Changing a nanobody against cardiac myosin light chain-1

The target is cardiac myosin light chain-1 from Callorhinchus milii, possibly just one domain of it. The site is mostly helical, with hydrophobic side chains flanked by polar and charged ones. All structures and binding outcomes here are computed, not measured.

Target sequence: MCDVLCVCVCEFKEAFALFDRTPSNEMKITVGQCGDVIRALGQNPTNAEVMKLLDKPTPEEMNMKMLDFETFLPMLQHISRSKDQG

Starting nanobody: EVQLVESGGGLVQPGGSLRLSCAASGRTDDVLLKGWYRQAPGKGRELVAGINNFGGRTGYADSVKGRFTISRDNAKNTLYLQMNSLRPEDTAVYYCAFFTELTPYGYKEEPDYWGQGTLVTVSS

This is the structural model for those sequences.
């Protein structure tokens, strides 16, 4: 089939999956891991930028609240907006 | 929105090289993937190269592997296609294309933005 886009798309999912600690690879990370995944995808946000993106989660939410891949991807896009200005 | 303008096409002999550029303007903050399509006479459009806009991983159609290299310069908002060892079969209009959404399979039927195209003719 067409492998060109599949190879490129796998990079997003592989980076996210490196931080997935769920027992069944449910493709979920904690809110606190969000910045790490963004950085694994070649972005360099400050911690303040990540905290603003996440709407300043409490320390408890950082460890307990989960994000799925579908929710993460718009957050990655938003960080690109903050740094690139278009 | 996003406007894409290709350049660098032209007439080249077999075995030659060309470098295509795609200048982007407008808001590119939601772009996830970038790619180059081509359309040869009598054929449909073919995706020949793609790049993950964030991590930079690349993918190529078998027909161009080892000869074409996609790259991007996000600071200049520009996408490139280096085409080496060109063959007459590479003759086509080349289009850059940007994708802002993923599918479950990583395949998308249509990109969100297209350029106007640049003609590459490989002939002696």
């Amino acid at each position: 089939m067409c492998d060109v886009l599949c190879v490129c798309v796998c990079e997003f999912k592989e980076a996210f999956a490196l931080f997935d600690r769920t027992p069944s690879n449910e493709m979920k990370i904690t809110v606190g891991q969000c910045g790490d995944v963004i950085r694994a995808l070649g972005q360099n946000p400050t911690n303040a930028e990540v905290m603003k993106l996440l709407d300043k989660p409490t320390p408890e939410e950082m460890n307990m609240k989960m994000l799925d891949f579908e929710t993460f991807l718009p957050m990655l896009q938003h960080i690109s907006r903050s740094k690139d200005q278009g | 929105e996003v406007q894409l303008v290709e350049s660098g096409g032209g007439l080249v002999q077999p075995g030659g090289s060309l470098r295509l550029s795609c200048a982007a303007s407008g808001r590119t903050d939601d772009v996830l993937l970038k790619g180059w399509y081509r359309q040869a006479p009598g054929k449909g459009r073919e995706l020949v190269a793609g790049i993950n806009n964030f991590g930079g991983r690349t993918g190529y159609a078998d027909s161009v592997k080892g000869r074409f290299t996609i790259s991007r310069d996000n600071a200049k908002n520009t996408l490139y296609l280096q085409m080496n060892s060109l063959r007459p079969e590479d003759t086509a209009v080349y289009y850059c294309a940007f994708f802002t959404e993923l599918t479950p399979y990583g395949y998308k039927e249509e990109p969100d933005y297209w350029g106007q195209g640049t003609l590459v003719t490989v002939s002696s």

Numbering is sequential along each chain, not by an antibody scheme. Each design is built on, and compared with, the best so far, which I call the working design. Changed residues always belong to the binder.

The first design combines F54L and G106D. F54 in CDR2 rests against target F12, L41, Q43, L76 and S80, while G106 in CDR3 grazes L5 and V9. With these changes, predicted binding should stay about the same. L54 keeps target F12, Q43 and L76, and D106 makes no stable contact. Binder P104 and Y107 gain contacts while D30 loses a hydrogen bond, perhaps an even trade. Neither change is kept.

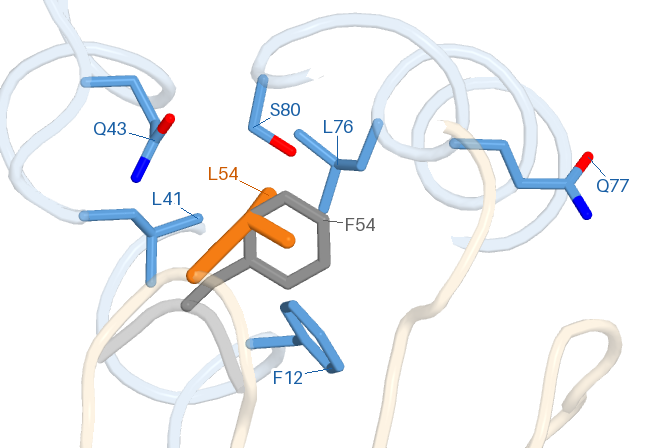
F54L near target F12, Q43 and L76, with the old side chain gray, the new one orange and target residues blue. Each close-up shows one of several predicted models, with close polar atoms joined by dashes; a bond that most other predictions lack is treated as absent in the text.

Next, F54Y comes with Y107I, at a CDR3 residue that brushes target C2 and L5. The pair may leave the binder about equally potent, and is not kept. Y54 hydrogen-bonds to target S80, and I107 lies against L5. Position 54 seems to accept more than one large, mostly nonpolar side chain.

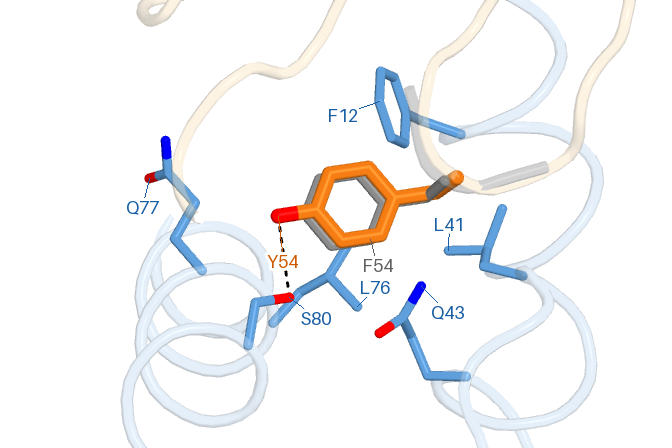
F54Y near target F12, L76 and S80.

D30R and N52Q alter two hydrogen-bonding residues. D30 in CDR1 bonds through its backbone to target Q77, while N52 in CDR2 bonds to the backbone of target C8 and touches E11 and F12. The pair is expected to lower affinity sharply. No reliable pose emerges, but glutamine may be too long for that bond, and arginine may repel target R81.

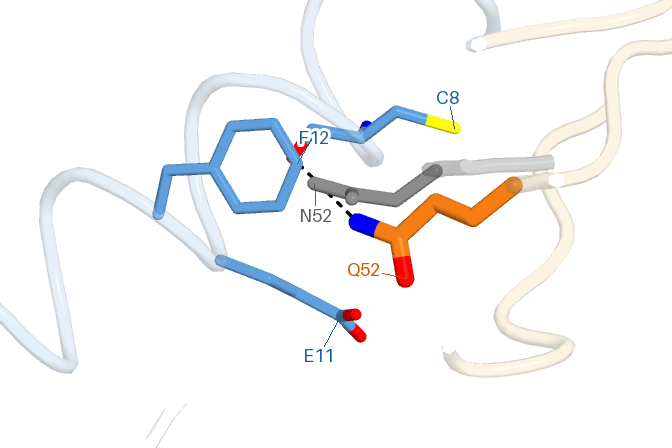
N52Q near target C8, E11 and F12.

D30N removes the charge at that same CDR1 position, and G59Y enlarges a CDR2 glycine that skims target V4, V7 and C8. On a quick pass, they seem to hurt predicted binding badly. The binding mode is uncertain, though a ring may not fit where glycine sat.

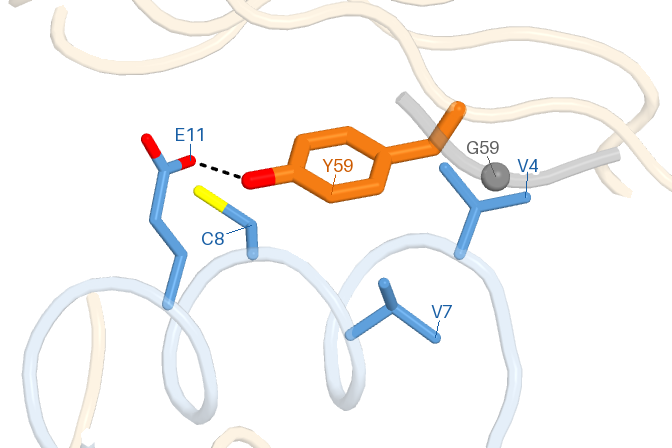
G59Y near target V4, V7 and C8.

G59Y is then paired with L102M, at a CDR3 leucine nestled against target V9, F12 and L73. This variant is predicted to engage much less strongly than the working design, again without a dependable pose. The shared G59Y is the natural suspect, although it is never tested alone.

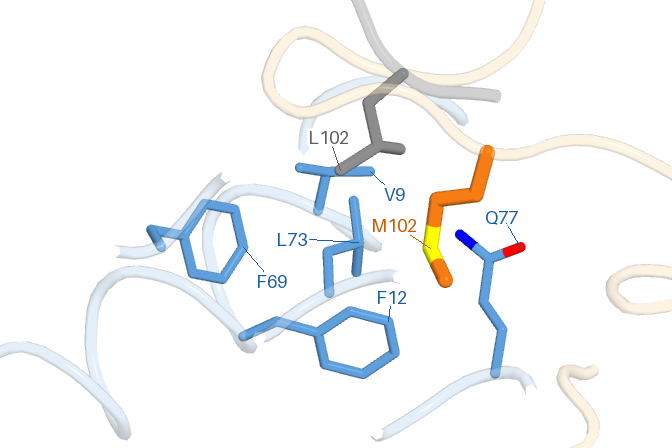
L102M near target V9, F12 and L73.

L32S and N52I follow. L32 in CDR1 covers target F12, L73 and Q77, and N52 holds the backbone of target C8. When both are applied, modelled binding should weaken. The pose is unresolved, but serine offers less hydrophobic surface and isoleucine cannot make a side-chain hydrogen bond.

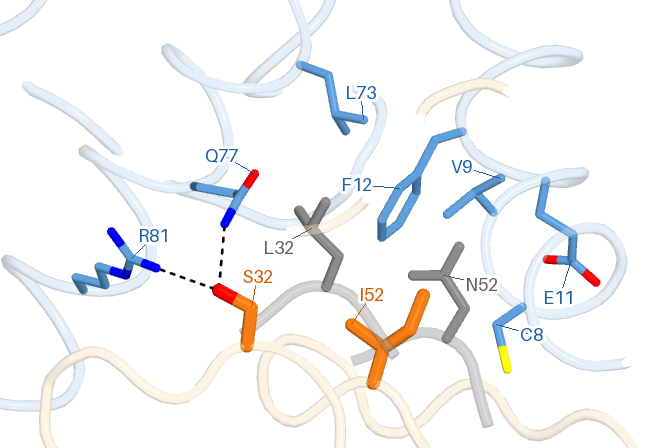
N52I and L32S near target C8, F12 and L73.

F54T replaces the ring beside target F12 and L76, and Y105R changes a CDR3 residue with no lasting contact. By prediction, they may make the binder far less potent, and no trustworthy pose results. Threonine may be too small and polar for a spot that tolerates leucine and tyrosine.

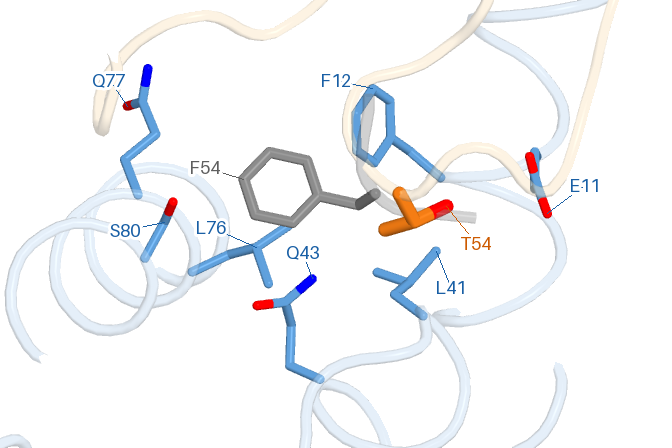
F54T, laid onto the working design's pose, near target F12, L41 and L76.

G50A adds a methyl in CDR2, where the glycine grazes target V4 and C8. It comes with T100I in CDR3, whose backbone bonds to target Q77. The pair is expected to raise affinity and becomes the working design. Both positions keep their contacts, while binder D30 gains packing and a salt bridge with target R81. A subtle shift in seating could be responsible, but neither change can be credited alone.

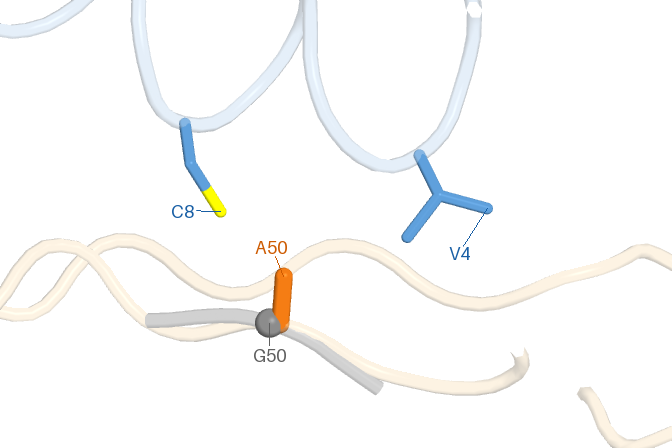
G50A near target V4 and C8.

L32M and L33W change neighbouring CDR1 leucines, the first against target F12, L73 and Q77, the second against L5 and C8. At first look, predicted binding seems to suffer heavily. With no credible pose, I can only guess that tryptophan overfills the space or methionine fits less snugly.

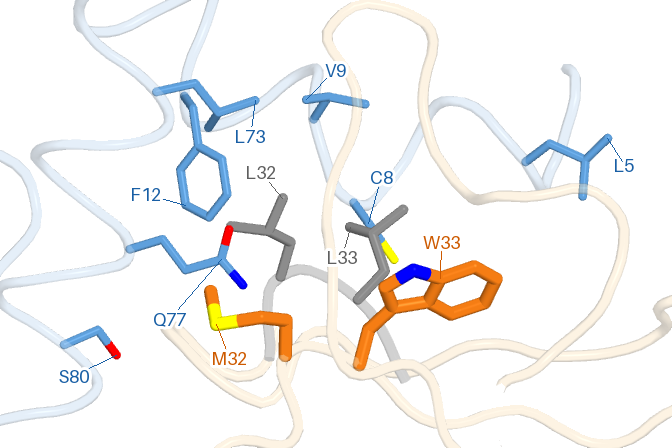
L32M and L33W near target L5, C8, F12 and L73.

L32F puts a ring at that same contact with target F12, and I51G strips a CDR2 side chain that only brushes C8. This variant is modelled as binding far more weakly, and cannot be placed with confidence. The ring may crowd the interface, or glycine may loosen CDR2.

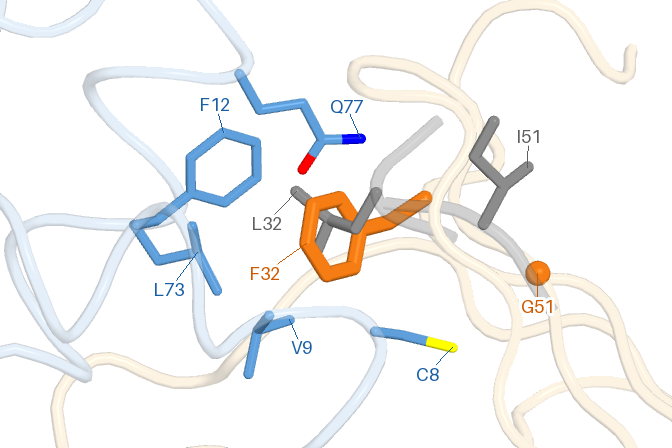
L32F and I51G near target C8, F12 and L73.

R27F comes with L32I, both in CDR1. R27 now hydrogen-bonds to the backbone of target R81, and L32 still covers F12, L73 and Q77. With both applied, predicted binding should fall steeply, and no clear pose remains. Every replacement of L32 has accompanied a loss, suggesting that leucine's shape matters, though each had a partner change.

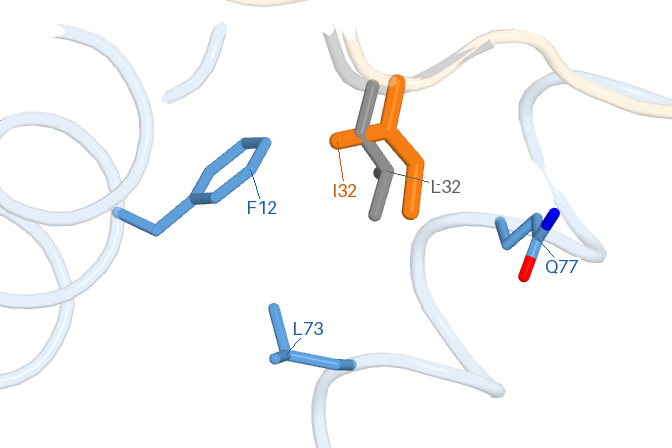
L32I near target F12, L73 and Q77.

D30W and I51F add two aromatic rings. D30 touches target Q77 and pairs with R81, while I51 skims C8. They may render the binder much less potent, going by the prediction. The pose is undetermined, but tryptophan cannot keep the salt bridge, and either ring could cause crowding.

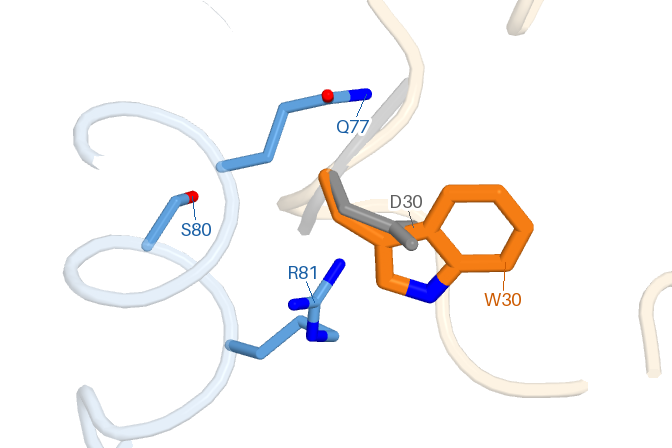
D30W, laid onto the working design's pose, near target Q77, S80 and R81.

L33I reshapes the leucine on target L5 and C8, and I100Q changes the residue whose backbone bonds to Q77. Affinity is expected to rise, and both are carried forward. I33 reaches target V9 and F12 as well, Q100 keeps the backbone bond, and binder R27 meets target D84. Fuller hydrophobic packing by I33 is a plausible reason, though not an isolated one.

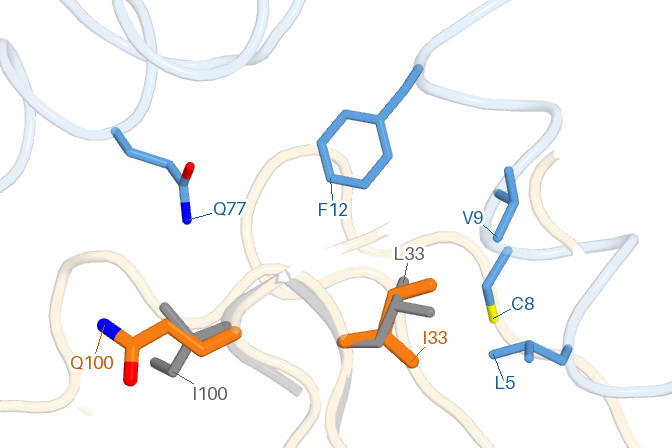
L33I and I100Q near target L5, C8, V9, F12 and Q77.

D29E lengthens a CDR1 residue that now only grazes target S80 and D84, and G106Y enlarges the glycine skimming L5, V9 and K13. A quick read says they help predicted binding, so this becomes the working design. E29 forms a backbone hydrogen bond with target S80, despite sitting near the like-charged D84. Y106 has no stable contact, so any contribution from it is unexplained.

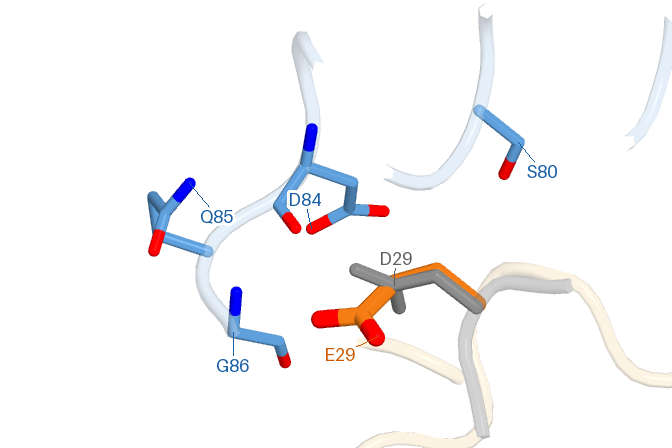
D29E near target S80 and D84.

R27A and D30L replace two residues that touch target R81, D30 also bonding to Q77. The variant is predicted to bind less strongly than the working design. A27 loses contact, and L30 lies against target Q77 and H78 without the hydrogen bond or salt bridge. Binder F54 and L102 also shed contacts, so losing this polar anchor may unsettle the wider interface.

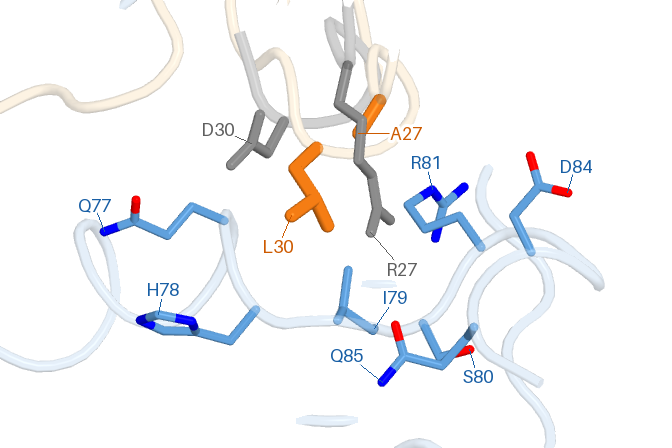
D30L and R27A near target Q77, H78 and R81.

N52S shortens the residue bonded to target C8, and G55R enlarges a CDR2 glycine just touching E11 and L41. When they are applied, computed binding should weaken greatly. No convincing pose appears. Serine may fall short of C8, and since glutamine and isoleucine also came with losses, asparagine's particular geometry may matter.

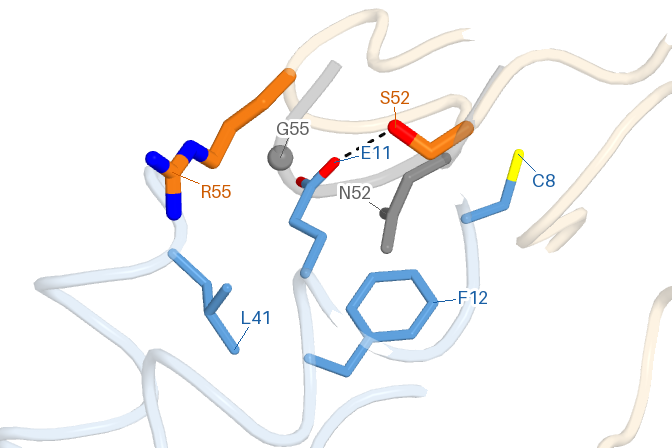
N52S and G55R near target C8, E11, F12 and L41.

D30V swaps out the partner of target R81, while F54Y revisits the ring on F12, Q43, L76 and S80. The prediction is that they may make the binder less potent. V30 keeps the packing and backbone bond but loses the salt bridge. Y54 bonds to target S80, while binder E29 stops doing so. Since F54Y was tolerated earlier, the missing charge is the likelier cause.

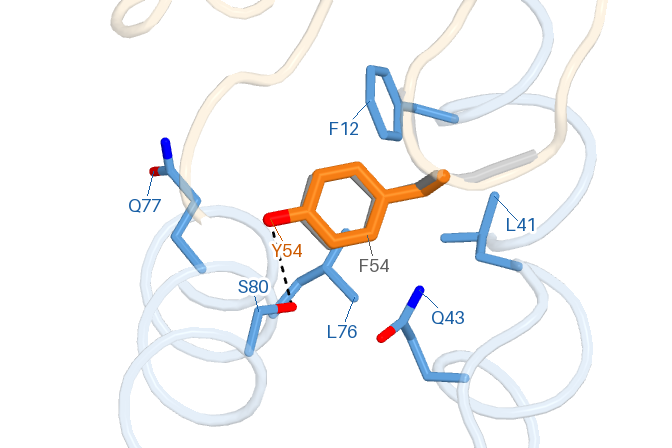
F54Y near target F12, Q43, L76 and S80.

G55R, beside target E11 and L41, is combined with L102V, at the leucine on V9 and F12. They are expected to cut affinity sharply, and the pose is unreliable. Valine may not reach far enough, but both G55R designs fare badly, hinting that this loop needs glycine's size or flexibility.

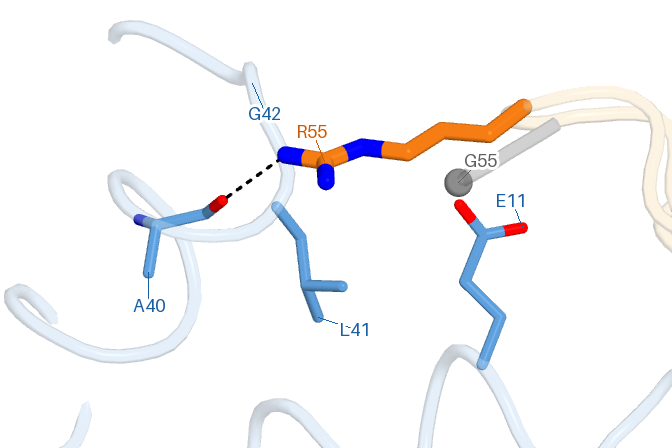
G55R near target E11, L41 and G42.

The best design overall carries D29E, L33I, G50A, T100Q and G106Y. Its predicted binding is far better than the start's, with moderate confidence in the modelled interface.

Final nanobody: EVQLVESGGGLVQPGGSLRLSCAASGRTEDVLIKGWYRQAPGKGRELVAAINNFGGRTGYADSVKGRFTISRDNAKNTLYLQMNSLRPEDTAVYYCAFFQELTPYYYKEEPDYWGQGTLVTVSS

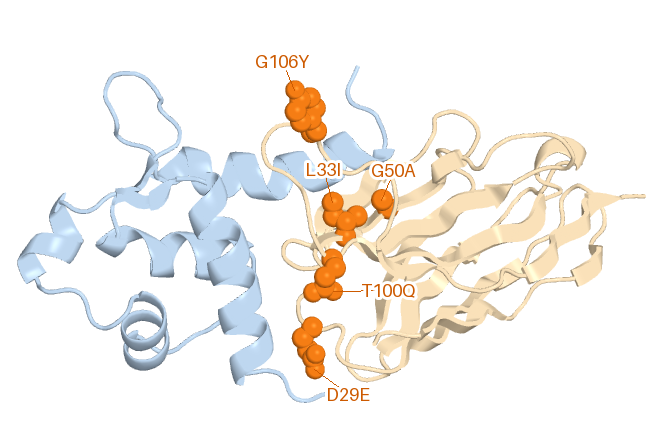
The final complex, with the target pale blue, the binder pale orange and side chains that differ from the start as orange spheres.

The predictions favor hydrophobic cover over target F12 and its neighbours: leucine at binder positions 32 and 102, isoleucine at 33, and a large residue such as phenylalanine at 54. Around that core, they favor binder D30 paired with target R81 and N52 bonded to the backbone of target C8. Binder R57, never varied, adds a salt bridge to target E14. Binder positions 29 and 100 hydrogen-bond through their backbones, and 100 accepts quite different side chains.

They argue against removing the acid at 30, replacing L32 or N52, or putting bulky residues at 33, 55 or 59. Since every change came with a partner, treat these single-position preferences as inferences.